Researcher: The target is an ImmA/IrrE family metallo-endopeptidase from Eubacteriales.

Target sequence: MDTLRIQQEILDVFETNSIYSFPIDCFSLLRKYGYECLKYSDQNTEKRATCLQVSDDAFRLKNKIYYNDTLQNCRIRFTLMHELGHHVLNHTGDSQQNEADANYFASNILAPRIAIHYSECKNANDVSHIFSMSFSAAEIAFNDYRRWRRYIAYHKMSVLDKDMYRHFFNRNANRFVWHLEQCWDCGREIYNQPGKEICSICSARSGLTFASDSEYSDRLSVDARVLGYITKF

Starting minibinder: SRRERRRLEEQIYEVKFFVFHGLRRLRRKLERGSSSRSIKRLERRIKRFLNILKRWIEALEKNGGDVGDLQKRFERQQKKFEEFQQ

Backbone model:
Amino acid sequence: MDTLRIQQEILDVFETNSIYSFPIDCFSLLRKYGYECLKYSDQNTEKRATCLQVSDDAFRLKNKIYYNDTLQNCRIRFTLMHELGHHVLNHTGDSQQNEADANYFASNILAPRIAIHYSECKNANDVSHIFSMSFSAAEIAFNDYRRWRRYIAYHKMSVLDKDMYRHFFNRNANRFVWHLEQCWDCGREIYNQPGKEICSICSARSGLTFASDSEYSDRLSVDARVLGYITKF
Amino acid sequence: SRRERRRLEEQIYEVKFFVFHGLRRLRRKLERGSSSRSIKRLERRIKRFLNILKRWIEALEKNGGDVGDLQKRFERQQKKFEEFQQ
């Protein structure tokens, strides 16, 4: 396995597609590479059975990727990035090496070693949570991260490691950014705070904490009352 | 009139809040892999609220209100909804 080449290809994907935040949007990324992603469950009964005979997870056919949408979200995400790995690495046949290389690609594009480091993951469970990976995939990624940490303690960061750092370094935040959200109200950037969709300024100004979240979630069923306001105008 | 503009502003604020909470719930359903039926039902409700918000902002403008900031914020919410649908 040429891990340096695979890491370079991952950086090229991040740069070309302007990927600055984790978890990555796997479907959007595949569409940028010209793929249409199609659910097994959207196919008729006969075609669905044929899809399952080809693969329990996913397969590529020309510009289409069929995937088993009954699987857990984290497994679907890994499977989609495995297929992207075959595309990016120019794989043309089935081989044990190609499958291993595609798995390595998928693990490292979903949870790069440097992002695991700067998100301060302490164990595989943290990786699983932060990068939306299954625990088994997160164990592999965290163990790879630990080997890399030991290696660079003796050999320093490579040029590629430094380029990966610079890609995620955000000048406005003046630090490494592994999660980037634009405030859903004003568009201001929110750095390294997963789960925060509204910046502190908009939250305070809009009174979006005026009523309890559970009260407003339940009130989404009140659309008939709000539609009455439309008819008054 | 000033009274009508104030009333419209209060109604716009309330509907904007429903859109925000709808979008948060939609993201959670997508992350959890909720059923297609459940996701579609929520999408229809969010779309109704976005349409209401658009019409209320237009009504505020016709009543002499300054809607520049509201229009920008509406467009961000609409764009976020479209992103979740892709």

Modeller: All structures and changes in binding here are computed, not measured.

Researcher: The first mutant carries F20Y and F84L. Both binder phenylalanines rest against target Trp184, and Phe20 also meets target Ile198. Is that bad news for predicted binding?

Modeller: Yes, it's bad news, and the starting design remains the incumbent. No reliable pose emerges. A hydroxyl at position 20 may be awkward among nonpolar neighbours, or Leu84 may cover the tryptophan less well.

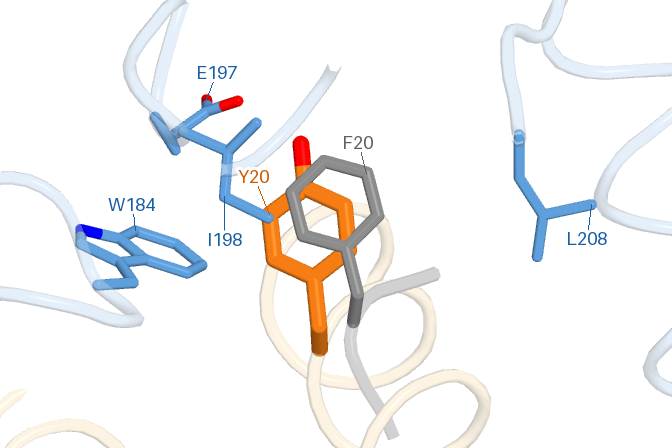
F20Y near target Trp184 and Ile198, with the old side chain gray, the new one orange and target residues blue. Each close-up shows one of several predicted models, with close polar atoms joined by dashes; the discussion ignores those that don't recur across predictions.

Researcher: Take R27I with R73L. Binder Arg27 forms salt bridges with target Glu181 and Glu197, and binder Arg73 with target Asp185. Is this a worse binder than the incumbent in the model?

Modeller: Yes, it is predicted to bind worse, and its placement is uncertain. Neither hydrophobic replacement can pair with a carboxylate, which probably matters on this acidic patch.

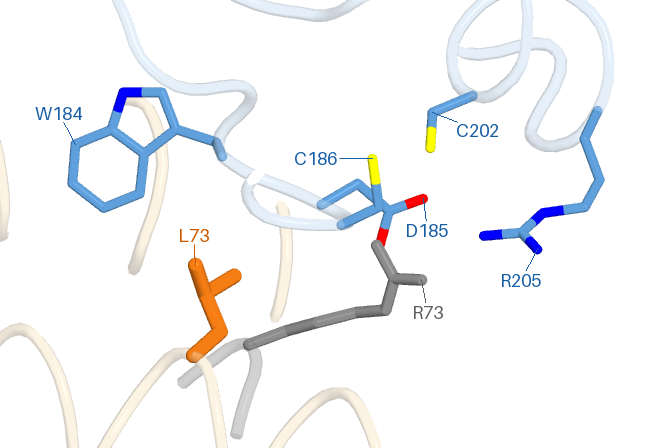
R73L beside target Asp185, Cys186 and Arg205.

Researcher: Is predicted binding lost with Y13H, F17L and R25Y? Binder Tyr13 hydrogen-bonds to the backbone of target Ser206, Phe17 lies against target Leu208, and Arg25 grazes target Ser217.

Modeller: Yes, it declines, with no dependable pose. The shorter side chains at 13 and 17 may fall short of their partners, but no single change can be blamed.

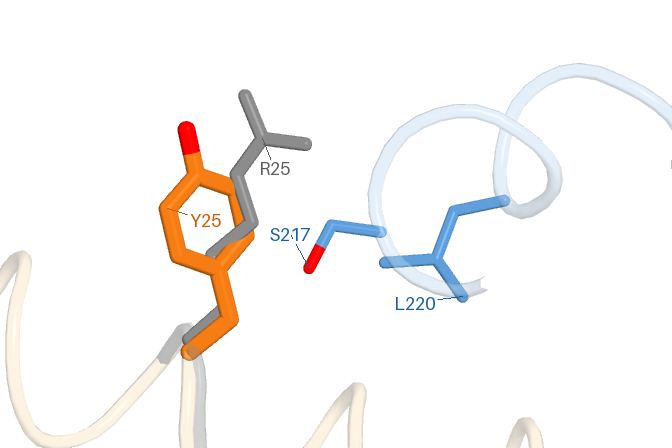
R25Y near target Ser217 and Leu220, with the mutant laid onto the earlier design's pose.

Researcher: Binder Lys16 pairs with target Asp185, Arg27 with target Glu181 and Glu197, and Leu8 has no stable partner. Is binding predicted to improve with L8F, K16L and R27M?

Modeller: No, it comes out worse, so the starting design stays. The model cannot place this mutant with confidence. Stripping positive charge from opposite the target's acids is again a plausible cause.

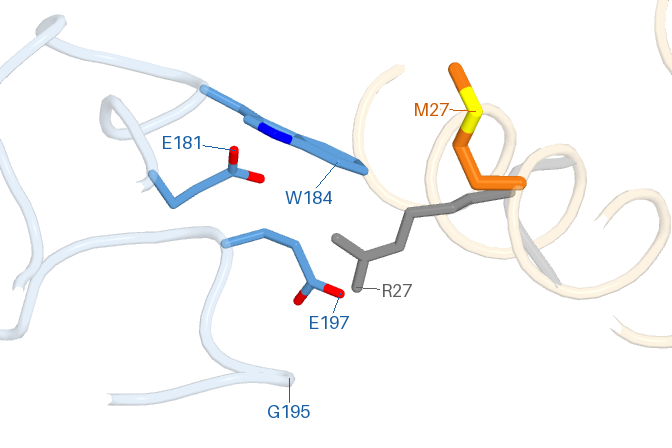
R27M near target Glu181, Trp184 and Glu197, with the mutant overlaid on the earlier pose.

Researcher: Are Q11A and F17Y bad news for modelled binding? On the binder's first helix, Gln11 only brushes target Tyr229, while Phe17 contacts target Leu208.

Modeller: No, the prediction is good news, and this becomes the incumbent. Ala11 nestles against Tyr229, and Tyr17 keeps Leu208 while reaching target Phe210. Binder Arg24 and Arg76 gain hydrogen bonds to the backbones of target Ala211 and Asp185, respectively. Perhaps alanine allows a closer approach while tyrosine preserves useful aromatic bulk, though their contributions cannot be separated.

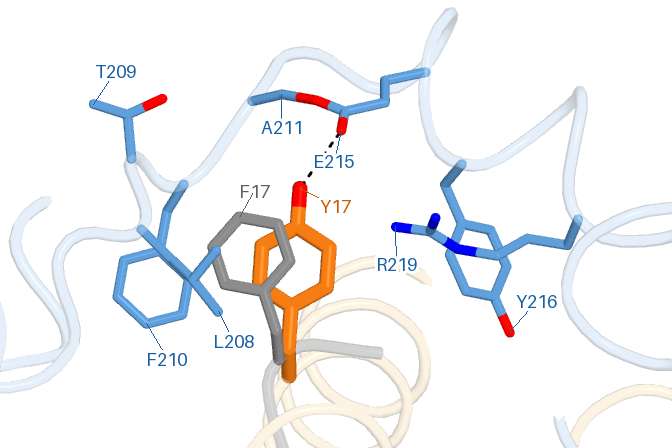
F17Y among target Leu208, Phe210 and Tyr216.

Researcher: Binder Phe18 sits against target Arg219 and Val222, and binder Asp69 forms a salt bridge with target Arg205. Do F18Y and D69Y make a worse binder in the model?

Modeller: Yes, it is predicted to bind worse than the incumbent and has no convincing pose. Tyr69 gives up the charge pairing, and Tyr18 might bury a hydroxyl without a partner. Either could be responsible.

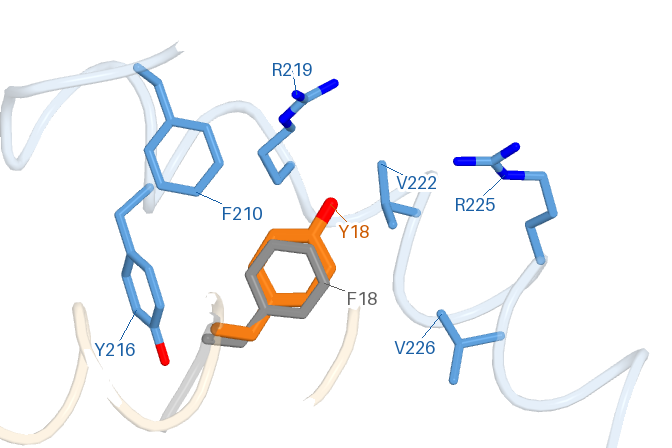
F18Y near target Arg219, Val222 and Val226.

Researcher: On the binder's second helix, Ile52 touches target Val226 and Ile230, and Trp56 touches target Tyr229 and Ile230. Is predicted binding lost with I52V and W56L?

Modeller: No, it's gained, and both changes are carried forward. Val52 keeps its partners and adds target Leu227, while Leu56 meets target Tyr229 and Phe233. Binder Val15 now contacts Tyr229 and binder Glu14 hydrogen-bonds to it, although Arg24 loses its bond to target Ala211. Smaller hydrophobic side chains may let the binder settle more snugly against this target helix.

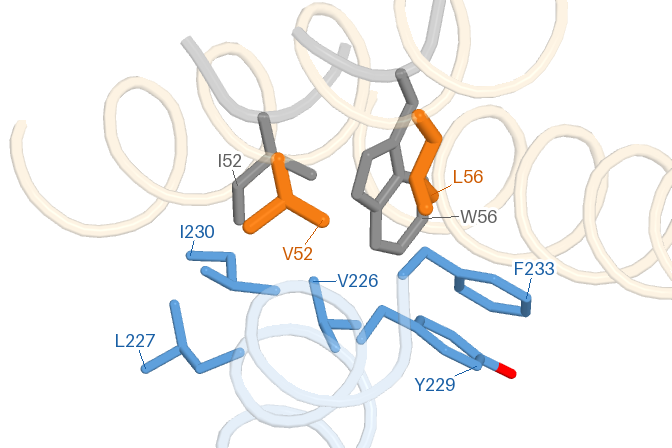
I52V and W56L facing target Val226, Leu227, Tyr229, Ile230 and Phe233.

Researcher: Does the model favor R25Y, R73N and Q86H? Binder Arg25 leans on target Tyr216, Arg73 pairs with target Asp185 despite lying near target Arg205, and Gln86 skims target Arg31.

Modeller: No, predicted binding is worse, and the incumbent holds. Tyr25 spreads across target Asp213, Tyr216 and Ser217, Asn73 hydrogen-bonds to target Trp184 and Asp185, and His86 finds target Phe27. These gains may not repay the lost salt bridges, from position 73 to Asp185 and from binder Arg45 to target Asp223.

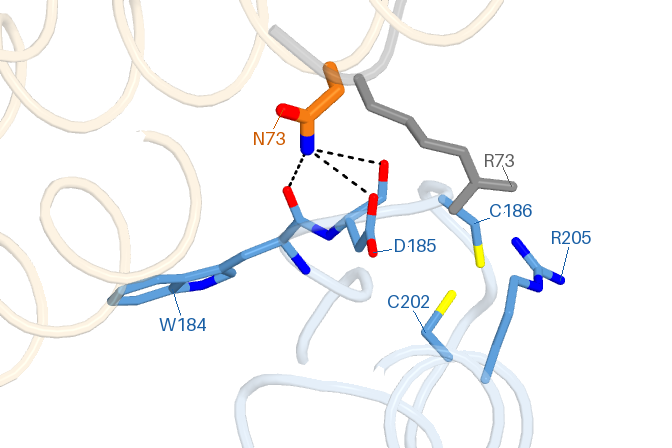
R73N beside target Trp184, Asp185 and Cys186.

Researcher: Are L23V, L30H and R73E bad news for predicted binding? Binder Leu23 contacts target Trp184, Leu30 has no consistent contact, and Arg73 still pairs with target Asp185.

Modeller: Yes, very bad news, with no trustworthy pose. Glu73 would put a negative charge next to Asp185, and valine may not reach Trp184. Both are plausible costs.

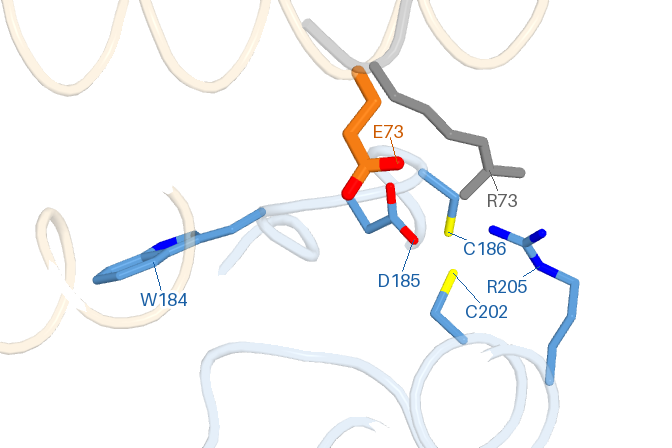
R73E near target Asp185 and Arg205, with the mutant superimposed on the earlier pose.

Researcher: Binder Lys16 forms a salt bridge with target Asp185. Binder Arg24 forms one with target Glu197 and touches target Phe210. Is the modelled binder worse than the incumbent after K16R and R24M?

Modeller: Yes, far worse in the prediction. Arg16 retains the Asp185 pairing, whereas Met24 lies against target Ile198 and Phe210 and gives up Glu197. That missing charge pair is the likelier cause, though K16R is not cleared.

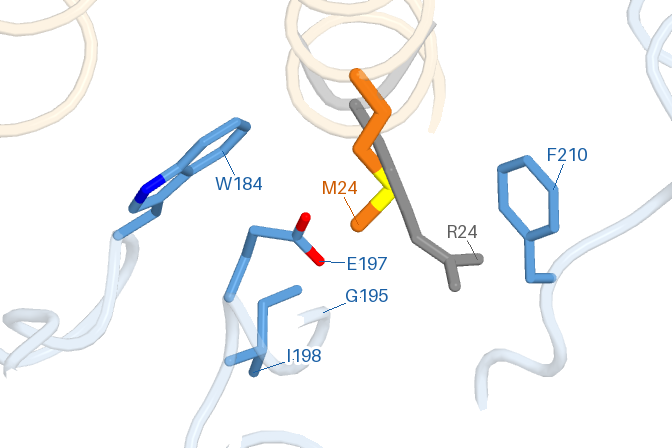
R24M among target Glu197, Ile198 and Phe210.

Researcher: Is predicted binding lost with I46L, F49L and R73E? Binder Ile46 makes no lasting contact, Phe49 covers target Val222, Asp223 and Val226, and Arg73 has its Asp185 salt bridge.

Modeller: Yes, it falls steeply, leaving the pose unresolved. Leu49 may cover the target helix less fully. Every mutant replacing Arg73 has fared worse, which suggests its charge matters, but each carries other changes too.

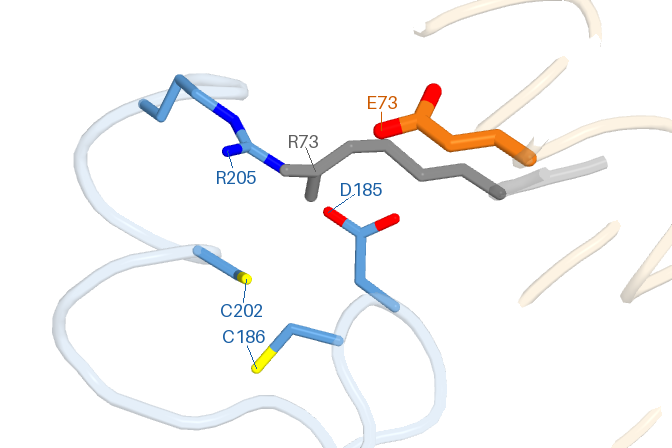
R73E close to target Asp185, Cys186 and Arg205.

Researcher: Binder Glu14 pairs with target Arg225 and hydrogen-bonds to target Tyr229. Leu30 has no regular partner, and Glu31 just reaches target Asn73. Is binding predicted to be better with E14Y, L30H and E31L?

Modeller: No, much worse, so the incumbent is unchanged. Tyr14 only grazes target Arg219 and Val226, His30 finds no steady partner, and the Leu31 backbone hydrogen-bonds to target Asn73. Losing Glu14's polar anchoring is a likely cost, though His30 also appears in another mutant that fares badly.

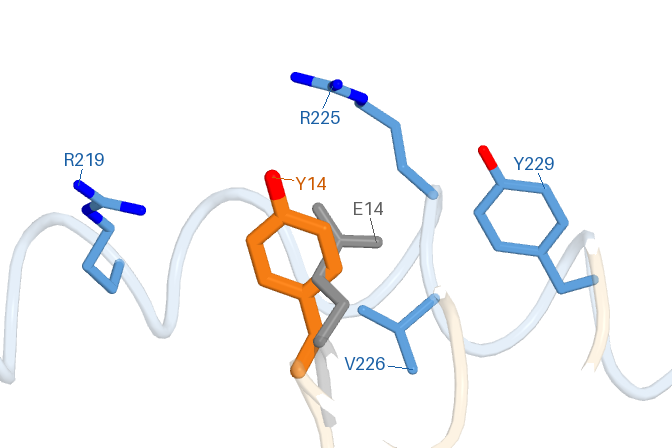
E14Y near target Arg219, Arg225, Val226 and Tyr229.

Researcher: Are R7E, V15T and Q77I bad news for modelled binding? Binder Arg7 rests on target Phe233, Val15 on target Val226 and Tyr229, and Gln77 hardly touches target Trp184.

Modeller: No, the prediction is very good news, and this is the new incumbent. Glu7 keeps Phe233, Thr15 only brushes its neighbours, and Ile77 remains marginal. Binder Lys16 now also lies against target Asp185, but binder Arg41 and Arg48 come near the like-charged target Arg219. The contacts do not explain so large a gain.

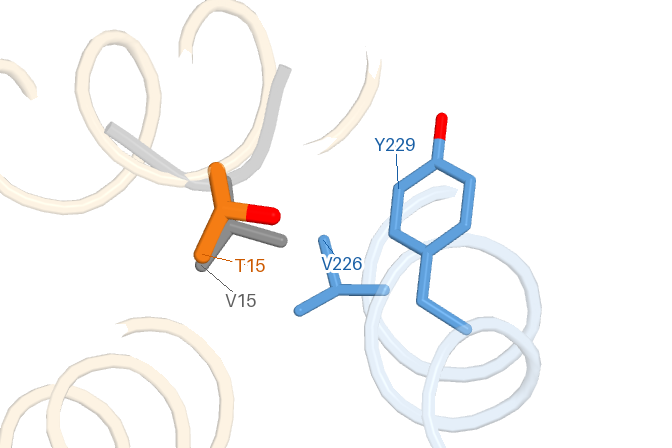
V15T opposite target Val226 and Tyr229.

Researcher: Binder Glu7 touches target Phe233. Binder Arg76 runs along target Trp184, Cys186 and Gly187 and hydrogen-bonds to the Asp185 backbone. Do E7M and R76Y give a worse predicted binder?

Modeller: Yes, it is expected to bind far worse than the incumbent. Met7 still meets Phe233, but Tyr76 retains only Trp184. A rigid ring probably cannot follow this loop as arginine does, although losing Glu7's charge could also count.

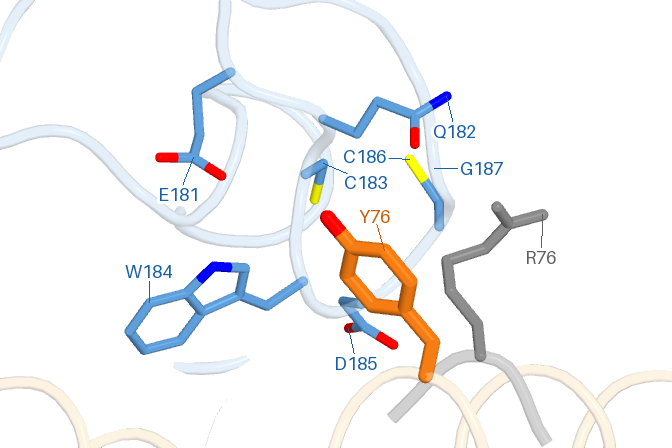
R76Y by target Trp184, Asp185, Cys186 and Gly187.

Researcher: Is predicted binding lost with F18L and F20L? Binder Phe18 contacts target Tyr216, Val222 and Val226, and Phe20 contacts target Trp184, Asp185 and Ile198.

Modeller: No, it's roughly preserved, and the incumbent stays. Leu20 keeps the same partners, while Leu18 meets target Ser217 and Val222. Binder His21 gains a hydrogen bond to Ser217, and binder Arg25 a salt bridge with target Asp218. These positions seem to need nonpolar bulk more than an aromatic ring.

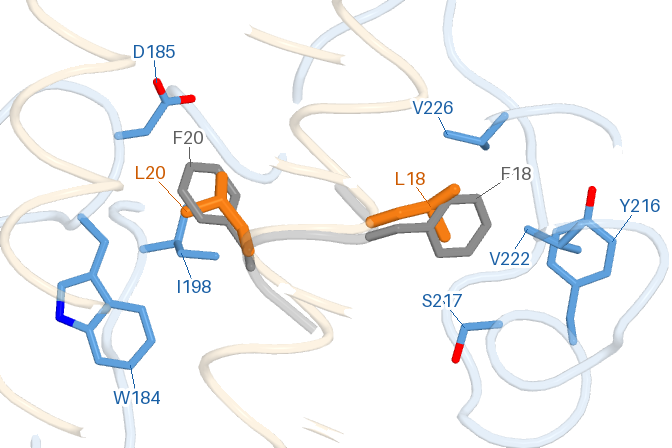
F18L and F20L with target Trp184, Ile198, Ser217 and Val222.

Researcher: Which design is best overall?

Modeller: The one carrying R7E, Q11A, V15T, F17Y, I52V, W56L and Q77I. It is predicted to bind far better than the start, with a confidently modelled interface.

Final sequence: SRRERRELEEAIYETKYFVFHGLRRLRRKLERGSSSRSIKRLERRIKRFLNVLKRLIEALEKNGGDVGDLQKRFERIQKKFEEFQQ

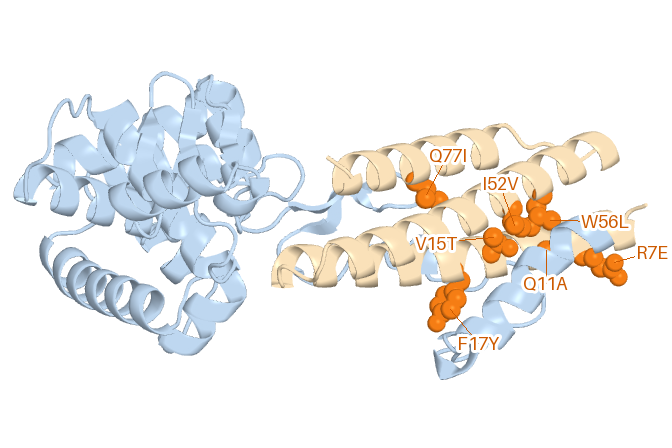
The final complex, with the target pale blue, the binder pale orange and side chains that differ from the start as orange spheres.

Researcher: What does this target want from a binder?

Modeller: Around target Trp184, the predictions favor nonpolar packing from binder Phe20, Leu23 and Phe84, ringed by positive charge. Binder Lys16 and Arg73 pair with target Asp185, while Arg24, Arg27 and Lys80 serve target Glu181 and Glu197. Binder Arg76 follows the loop's backbone.

Along the target helix from Val222 to Ile230, they favor binder Phe49, a nonpolar residue at 18, and compact Ala11, Val52 and Leu56. Binder Glu14 complements target Arg225 and Tyr229.

They disfavor neutralizing or reversing those charges, and tyrosine at binder positions 14, 18, 20 or 76, whereas leucine at 18 and 20 is tolerated. Because the changes come in groups, each preference for a single position remains an inference.